Substitutions in an antibody Fv modelled against TusD

A helical leucine of the gammaproteobacterial sulfurtransferase TusD lay where the heavy and light chains of the starting antibody Fv converged. All structures and binding outcomes described here were computed, not measured.

Target sequence: MKLRYCLLVTGPAYGTQQASAAYQFALALLAAGHQLDSIFFYREGVLNGNQLSAPASDEFDLVRAWQRLAVDNQVALNVCVAAALRRGVIDGDEARNQGGEFANLQSGFALTGLGSLAEASLTCDRLVQF

Starting Fv: VH: QVQLQESGPGLVKPSETLSLTCTVSGFSISGYFWHWVRQAPGKGLEWLGVILNTIFTKYNTPFTSRLTISVDTSKNQFSLKLSSVTAADTAVYYCARDFAKGLDHWGQGTLVTVSS VL: EIVLTQSPDFQSVTPKEKVTITCRASQSVGGNLHWYQQKPDQSPKLLIKHSDFLESGIPSRFSGSGSGTDFTLTINSLEAEDAATYYCQQTRSTSRTFGQGTKLEIK

Here is the predicted structure of the unmutated complex.
């Protein structure tokens, strides 16, 4: 039976295995023919959307990999706005609100509220946390 | 031990606002989704909407312009307001708790009659 | 909007018989179909979640099956107390919908 998944990612892109495990899980569930509706990045997980983050020389470029996965599979990449702002991850609207012109949110990600996660829990078949 | 109780006026005049409160006891209102469902006399169940704290609300499409659902965590209550009522809004109104997509606890229901 | 159509609308039944109620969805809901029982002058009561998961405290004579668009509620040996109206509900969409109901009466 095909299932609808939403992933909750709480670990940063680099320095731990939480987010890379989520990425491998996303690839596996898609290869198995399931649907991935969205990924919600919370707490340290918001750093997966920071385009200024760079992997170590021996690390996978996960920030760009998320963007590619989202484009190829029509997956929403939802970043908790409160957690992102607290950690210096901003989009264009927030950059302008702060009097600057540069945003560091990686293309393909969107700042959202916890309402996006709440709605996912009402509709998806599986909500998996990393 | 979770108990839900609807309260509010049983008679509402046309064009006015229907207002109901669901009081939750035996459990904190925080952390769960809460629903309103109604049933016109002799008819089936009609889902009205859902709320989670101040984070999320969703209303059934025909009601989006007239319906407001809200939470008061200090009183462990959530509420329904339906504006511009007509006789078609006469129904028994239920509040219910959502657990893992099932409505596992329901209030006893309160009849609201819309009549001049 | 996901429309749920139940069959039959009404059935007169004899105790000890097997009763089957169906629910058809206008589009696939996967396993997101739930069953409720409502006895006269009472609130609805959750019987089955996720097509086939029997709620705690519900007699084992109740069972559910199906996925996608076609779902069935079965009462294997009807008891007199099972006279009620039965509703299916989908949770595939944030906007929940109920079927129109199936009323069971005892002969």
């Amino acid at each position: 039976m095909k299932l609808r998944y939403c992933l909750l990612v709480t670990g940063p892109a680099y320095g731990t295995q939480q987010a890379s495990a989520a990425y491998q899980f996303a690839l596996a569930l898609l290869a198995a023919g399931h649907q991935l509706d969205s990924i919600f990045f919370y707490r340290e997980g918001v750093l997966n959307g920071n385009q200024l983050s760079a992997p170590a020389s021996d690390e996978f470029d996960l920030v760009r990999a998320w963007q590619r996965l989202a484009v190829d599979n029509q997956v929403a990449l939802n970043v908790c706005v409160a957690a992102a702002l607290r950690r210096g991850v901003i989009d264009g609207d927030e950059a302008r609100n702060q009097g600057g012109e540069f945003a560091n949110l990686q293309s393909g990600f969107a700042l959202t509220g916890l309402g996006s996660l709440a709605e996912a829990s009402l509709t998806c078949d599986r909500l998996v946390q990393f | 031990q979770v108990q839900l109780q609807e309260s509010g006026p049983g008679l509402v005049k046309p064009s006015e606002t229907l207002s109901l409160t669901c009081t939750v006891s035996g459990f904190s209102i925080s952390g769960y989704f809460w629903h309103w469902v109604r049933q016109a006399p002799g008819k089936g169940l009609e889902w009205l909407g859902v709320i989670l704290n101040t984070i999320f609300t969703k209303y059934n499409t025909p009601f989006t312009s007239r319906l407001t659902i809200s939470v008061d965590t200090s009183k462990n209550q959530f509420s329904l307001k339906l504006s511009s009522v007509t006789a078609a809004d006469t129904a028994v109104y239920y509040c219910a708790r959502d657990f893992a997509k099932g409505l596992d606890h329901w209030g006893q229901g309160t009849l609201v009659t819309v009549s001049s | 909007e996901i429309v749920l159509t139940q069959s039959p609308d009404f059935q007169s039944v004899t105790p000890k018989e097997k009763v089957t109620i169906t629910c058809r969805a206008s589009q696939s809901v996967g396993g997101n179909l739930h069953w409720y029982q409502q006895k006269p002058d009472q609130s609805p009561k959750l019987l089955i979640k996720h097509s086939d998961f029997l709620e705690s405290g519900i007699p084992s004579r109740f069972s559910g099956s199906g996925s996608g668009t076609d779902f069935t509620l079965t009462i294997n040996s009807l008891e007199a107390e099972d006279a009620a109206t039965y509703y299916c509900q989908q949770t595939r969409s944030t906007s929940r919908t109920f079927g129109q109901g199936t009323k069971l009466e005892i002969k």

The prefixes H: and L: mark the binder's heavy and light chains, and unprefixed residues belong to TusD. Numbering is sequential along each chain.

That leucine, Leu122, initially touched H:Phe33, H:Phe56 and L:Arg96. Nearby, H:Ile55 rested on Leu114, H:Lys101 reached Thr123 and Cys124, and the light chain made hydrogen bonds to Arg4, Glu119 and Asp125. Each trial modified the parent sequence, meaning the best design up to that point.

In trial 1, the predicted outcome of H:Lys101Arg in CDR-H3 was a loss of engagement. The lysine had lain against Thr123 and hydrogen-bonded to the Cys124 backbone. Arginine bonded to the backbones of Leu122, Thr123 and Cys124 and formed a salt bridge with Asp125. These richer contacts did not explain the loss, and lysine stayed.

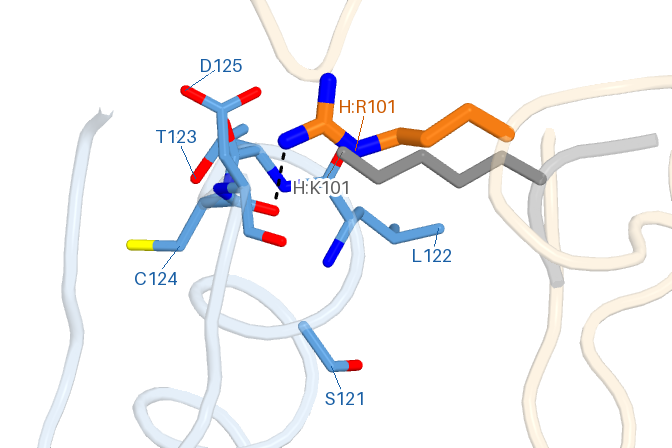
H:Lys101Arg beside Leu122, Thr123, Cys124 and Asp125, with the old side chain gray, the new one orange and target residues blue. Each close-up shows one of several predicted models, with close polar atoms joined by dashes; the text counts only contacts that most of the models share.

In trial 2, the H:Leu52Trp/H:Phe56Ile variant's engagement was predicted to intensify. In CDR-H2, H:Leu52 had only grazed Ala118, whereas tryptophan reached the strand residues Leu8, Leu127 and Gln129. Isoleucine kept the phenylalanine's contacts with Ala118 and Leu122 but exchanged Gly115 and Glu119 for Leu117.

The pose shifted as well. H:Phe33 moved from Ala118 to Ser121 and Leu127, H:Lys58 met Leu122, H:Ile55 left Leu114, and H:Lys101 lost its bond to Cys124. The broad indole plausibly buried more nonpolar surface, although neither substitution was tested alone. Both entered the parent sequence.

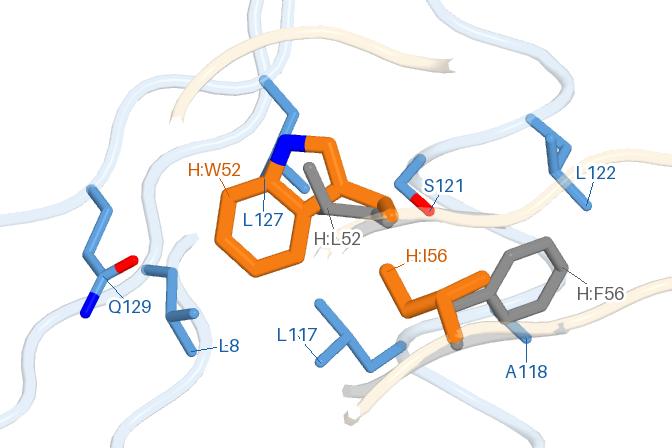
H:Leu52Trp/H:Phe56Ile near Leu8, Leu117, Ala118, Leu122, Leu127 and Gln129, with the old binder laid onto the new pose.

Trial 3 introduced L:Thr94Ile in CDR-L3, and the model gave much looser binding. Threonine had sat against Glu119 and Leu122, but the variant could not be placed reliably. A small polar group may suit the neighbouring glutamate better than a larger hydrocarbon does. The substitution was dropped.

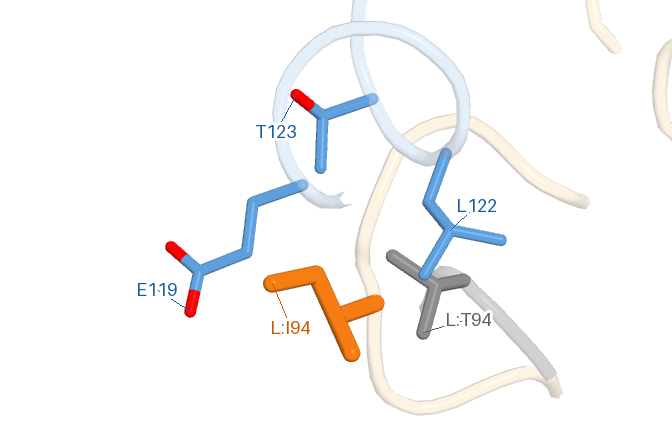
L:Thr94Ile beside Glu119, Leu122 and Thr123.

In trial 4, the L:Thr91Phe variant was computed to be a far worse binder than the parent sequence. This CDR-L3 threonine had only brushed Leu122. The variant adopted a different pose, with phenylalanine skimming Lys2, Gln35 and Gln74, perhaps because the earlier arrangement had no room for a ring. Threonine was retained.

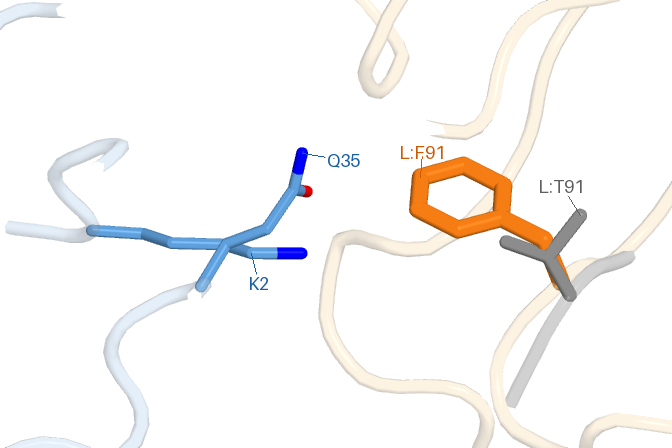
L:Thr91Phe near Lys2 and Gln35, with the old binder laid onto the new pose.

For trial 5, the predicted result of H:Trp52His/L:Thr94Val was a large loss. No dependable pose emerged. Histidine offered less nonpolar surface than the tryptophan that had covered Leu8 and Leu127, while valine removed the hydroxyl near Glu119. Either could have been responsible, and neither was kept.

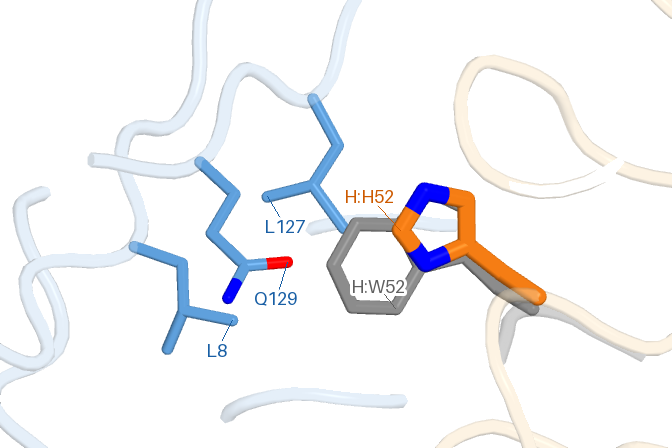
H:Trp52His near Leu8, Leu127 and Gln129, with the variant overlaid on the parent's pose.

With H:Lys101Val in trial 6, modelled engagement faded sharply. In the current parent sequence, lysine hydrogen-bonded to the Thr123 backbone and formed a salt bridge with Asp125, despite the like charge of Arg4 nearby. Short, uncharged valine could supply neither interaction, which may explain why its pose was unresolved. Lysine remained.

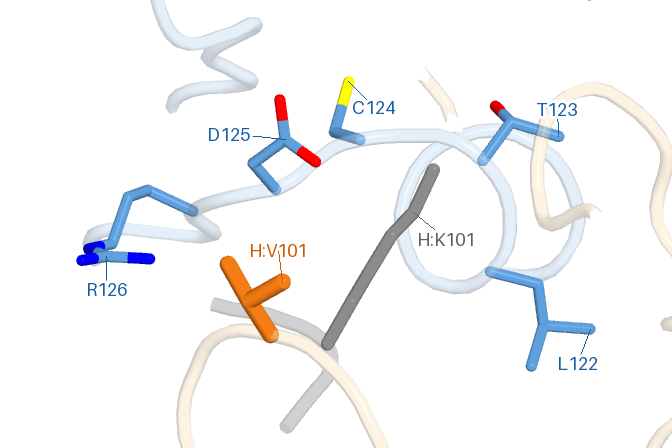
H:Lys101Val alongside the target stretch from Leu122 to Arg126.

When trial 7 introduced L:Phe53Leu in CDR-L2, the prediction was looser binding. Both side chains lay against Met1, so no change of partner accounted for the difference. An aromatic face may fit methionine better, and phenylalanine was kept.

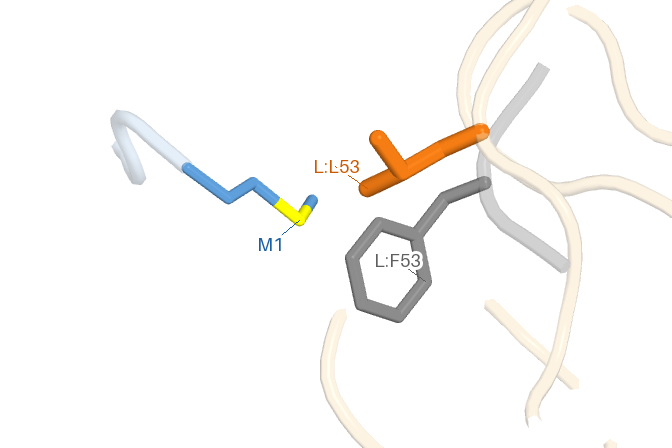
L:Phe53Leu next to Met1.

The H:Ile56Leu/L:Ser51Thr variant of trial 8 was a far worse predicted binder than the parent sequence. Isoleucine had fitted against Leu117, Ala118 and Leu122, while the CDR-L2 serine had no consistent target contact. Although both substitutions were conservative, no credible complex resulted. Altered branching against the helix or an indirect effect on CDR-L2 could have been the cause. Both were discarded.

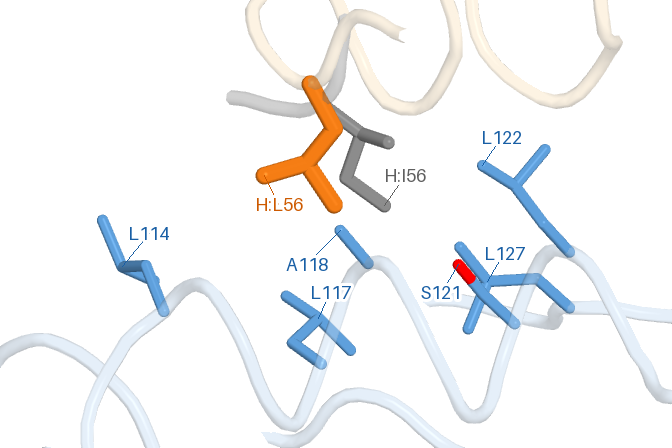
H:Ile56Leu near Leu117, Ala118 and Leu122, with the variant overlaid on the parent's pose.

In trial 9, the computed outcome of H:Phe33Thr in CDR-H1 was a large loss of engagement. The ring had spanned Ser121 and Leu122 on the helix and Leu127 on the strand. Threonine was probably too small and polar to bridge them, and the variant's placement was uncertain. The parent sequence stood.

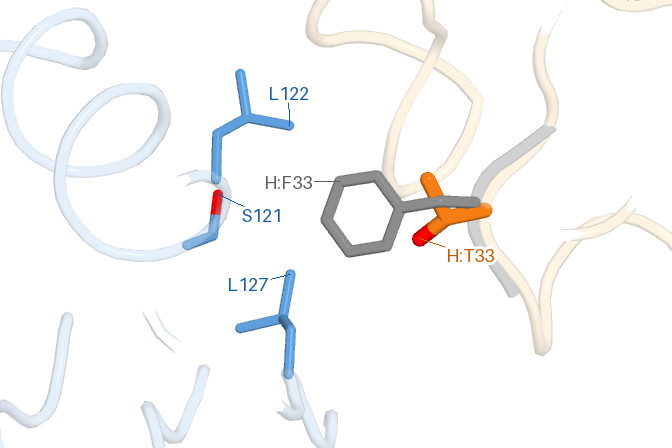
H:Phe33Thr near Ser121, Leu122 and Leu127, with the variant overlaid on the parent's pose.

Trial 10 applied H:Lys101Arg to the current parent sequence, and engagement was predicted to strengthen. Arginine preserved the Thr123 backbone bond, the Asp125 salt bridge and the contact with Cys124, and it remained close to Arg4. It gained no new partner, so the contacts left the improvement unexplained. Because the same substitution had fared worse in trial 1, its value apparently depended on the altered CDR-H2 and shifted pose. Arginine was carried forward.

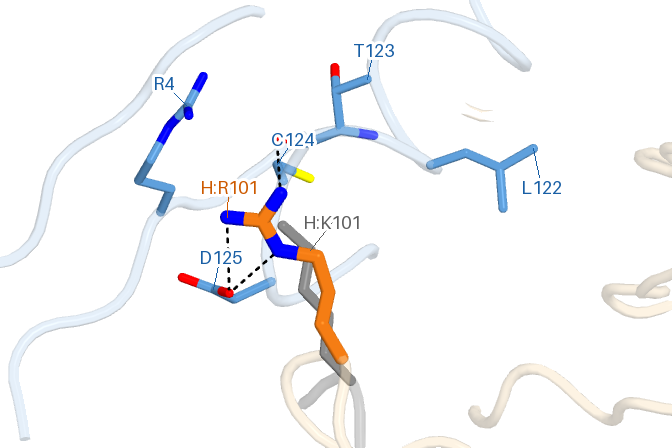
H:Lys101Arg among Arg4, Thr123, Cys124 and Asp125.

Introducing H:Ile56Asn/H:Arg101Asn in trial 11 gave much looser modelled binding. One asparagine replaced the hydrophobic partner of Leu117 and Ala118, and the other removed the charge paired with Asp125. The variant had no reliable pose, and the two effects could not be separated. Neither substitution was adopted.

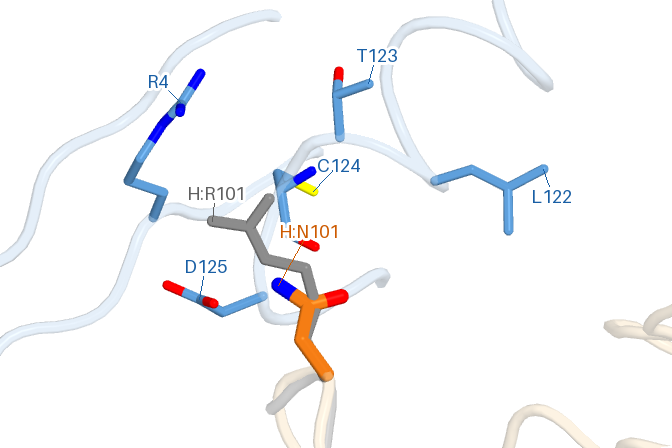
H:Arg101Asn near Arg4, Thr123, Cys124 and Asp125, with the variant overlaid on the parent's pose.

In trial 12, the H:Lys58Tyr variant was predicted to bind far worse than the parent sequence. This CDR-H2 lysine had leaned on Leu122, presumably through its flexible hydrocarbon stem. A rigid ring may have crowded that spot, though there was no trustworthy pose to check. Lysine was retained.

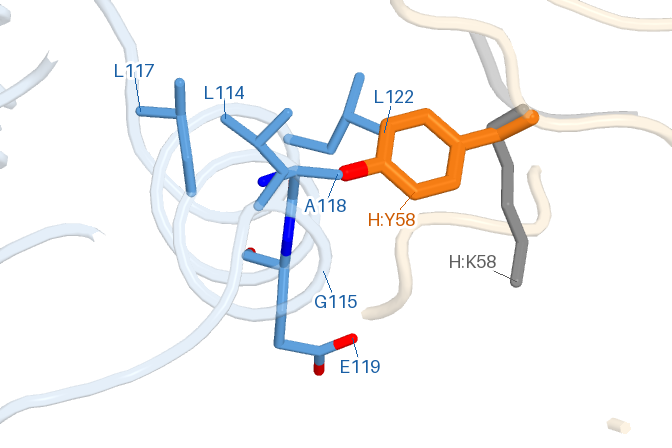
H:Lys58Tyr near Ala118, Glu119 and Leu122, with the variant overlaid on the parent's pose.

The computed result of H:Ala100Leu/L:Asp52Ser in trial 13 was a large loss. The CDR-H3 alanine had lightly touched Leu3 and Asp125, whereas leucine found no lasting partner. Neither aspartate nor serine held a target contact from CDR-L2. The pose shifted, parting H:Phe99 from Arg126 and breaking the hydrogen bond between L:His50 and Asp125. The damage therefore seemed indirect, and the pair was dropped.

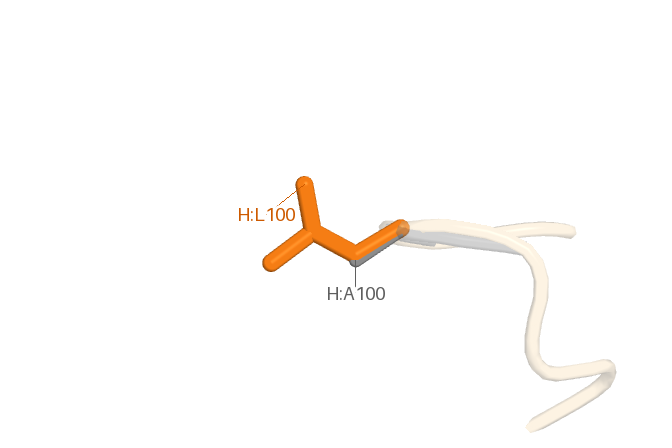
H:Ala100Leu, with the old binder laid onto the new pose and no target residue near enough to draw.

With L:Thr94Arg in trial 14, predicted engagement fell steeply. Threonine's contacts with Glu119 and Leu122 gave way to an unresolved pose, even though arginine might have paired with the glutamate. Together with trial 3, this suggested limited room at that position. Threonine stayed.

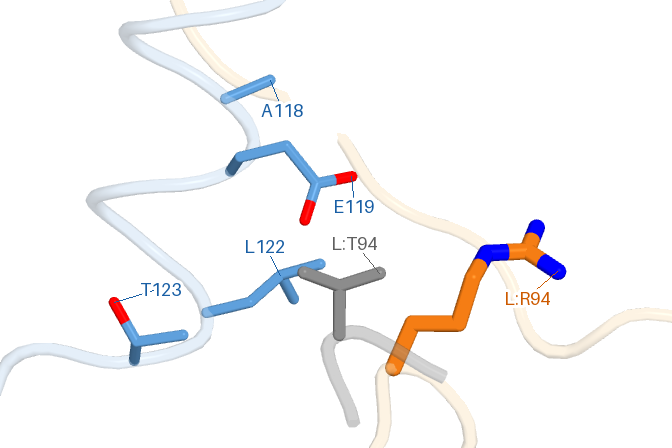
L:Thr94Arg beside Ala118, Glu119, Leu122 and Thr123.

The best design overall came from trial 10 and carried H:Leu52Trp/H:Phe56Ile/H:Lys101Arg. Its predicted binding was far better than that of the starting Fv, and its interface was modelled with confidence.

Final Fv: VH: QVQLQESGPGLVKPSETLSLTCTVSGFSISGYFWHWVRQAPGKGLEWLGVIWNTIITKYNTPFTSRLTISVDTSKNQFSLKLSSVTAADTAVYYCARDFARGLDHWGQGTLVTVSS VL: EIVLTQSPDFQSVTPKEKVTITCRASQSVGGNLHWYQQKPDQSPKLLIKHSDFLESGIPSRFSGSGSGTDFTLTINSLEAEDAATYYCQQTRSTSRTFGQGTKLEIK

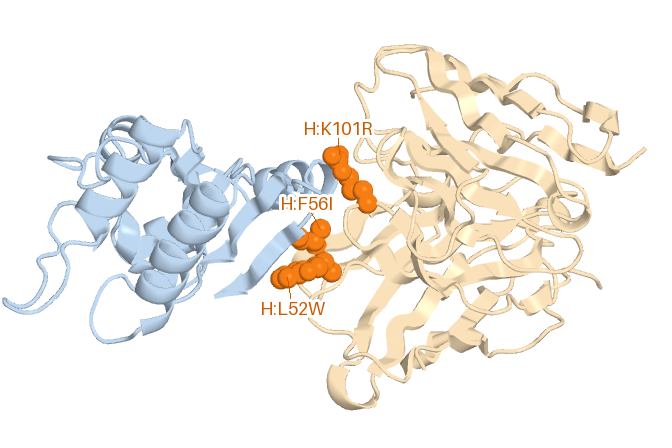
The final complex, with TusD pale blue, the binder pale orange and the side chains of H:Leu52Trp/H:Phe56Ile/H:Lys101Arg as orange spheres.

The predictions favored nonpolar coverage of the TusD helix and adjoining strands. Aromatic H:Phe33 bridged Leu122 and Leu127, while H:Val50 and flexible H:Lys58 also met Leu122. Large H:Trp52 over Leu8, Leu127 and Gln129 was favored jointly with branched H:Ile56 on Leu117 and Ala118. Near Thr123 and Asp125, the preference was for a long, positive hydrogen-bond donor, with H:Arg101 ahead of lysine only after the CDR-H2 changes. The light chain did best with aromatic L:Phe53 on Met1 and small, polar L:Thr94 beside Glu119. H:Phe99 on Arg126, L:His50 on Asp125 and L:Arg96 on the Leu122 backbone completed the interface but were never varied.

The models argued against shrinking H:Phe33 or L:Phe53, replacing the positive partner of Asp125 with a short neutral residue, and adding bulk at L:Thr91, L:Thr94 or H:Lys58.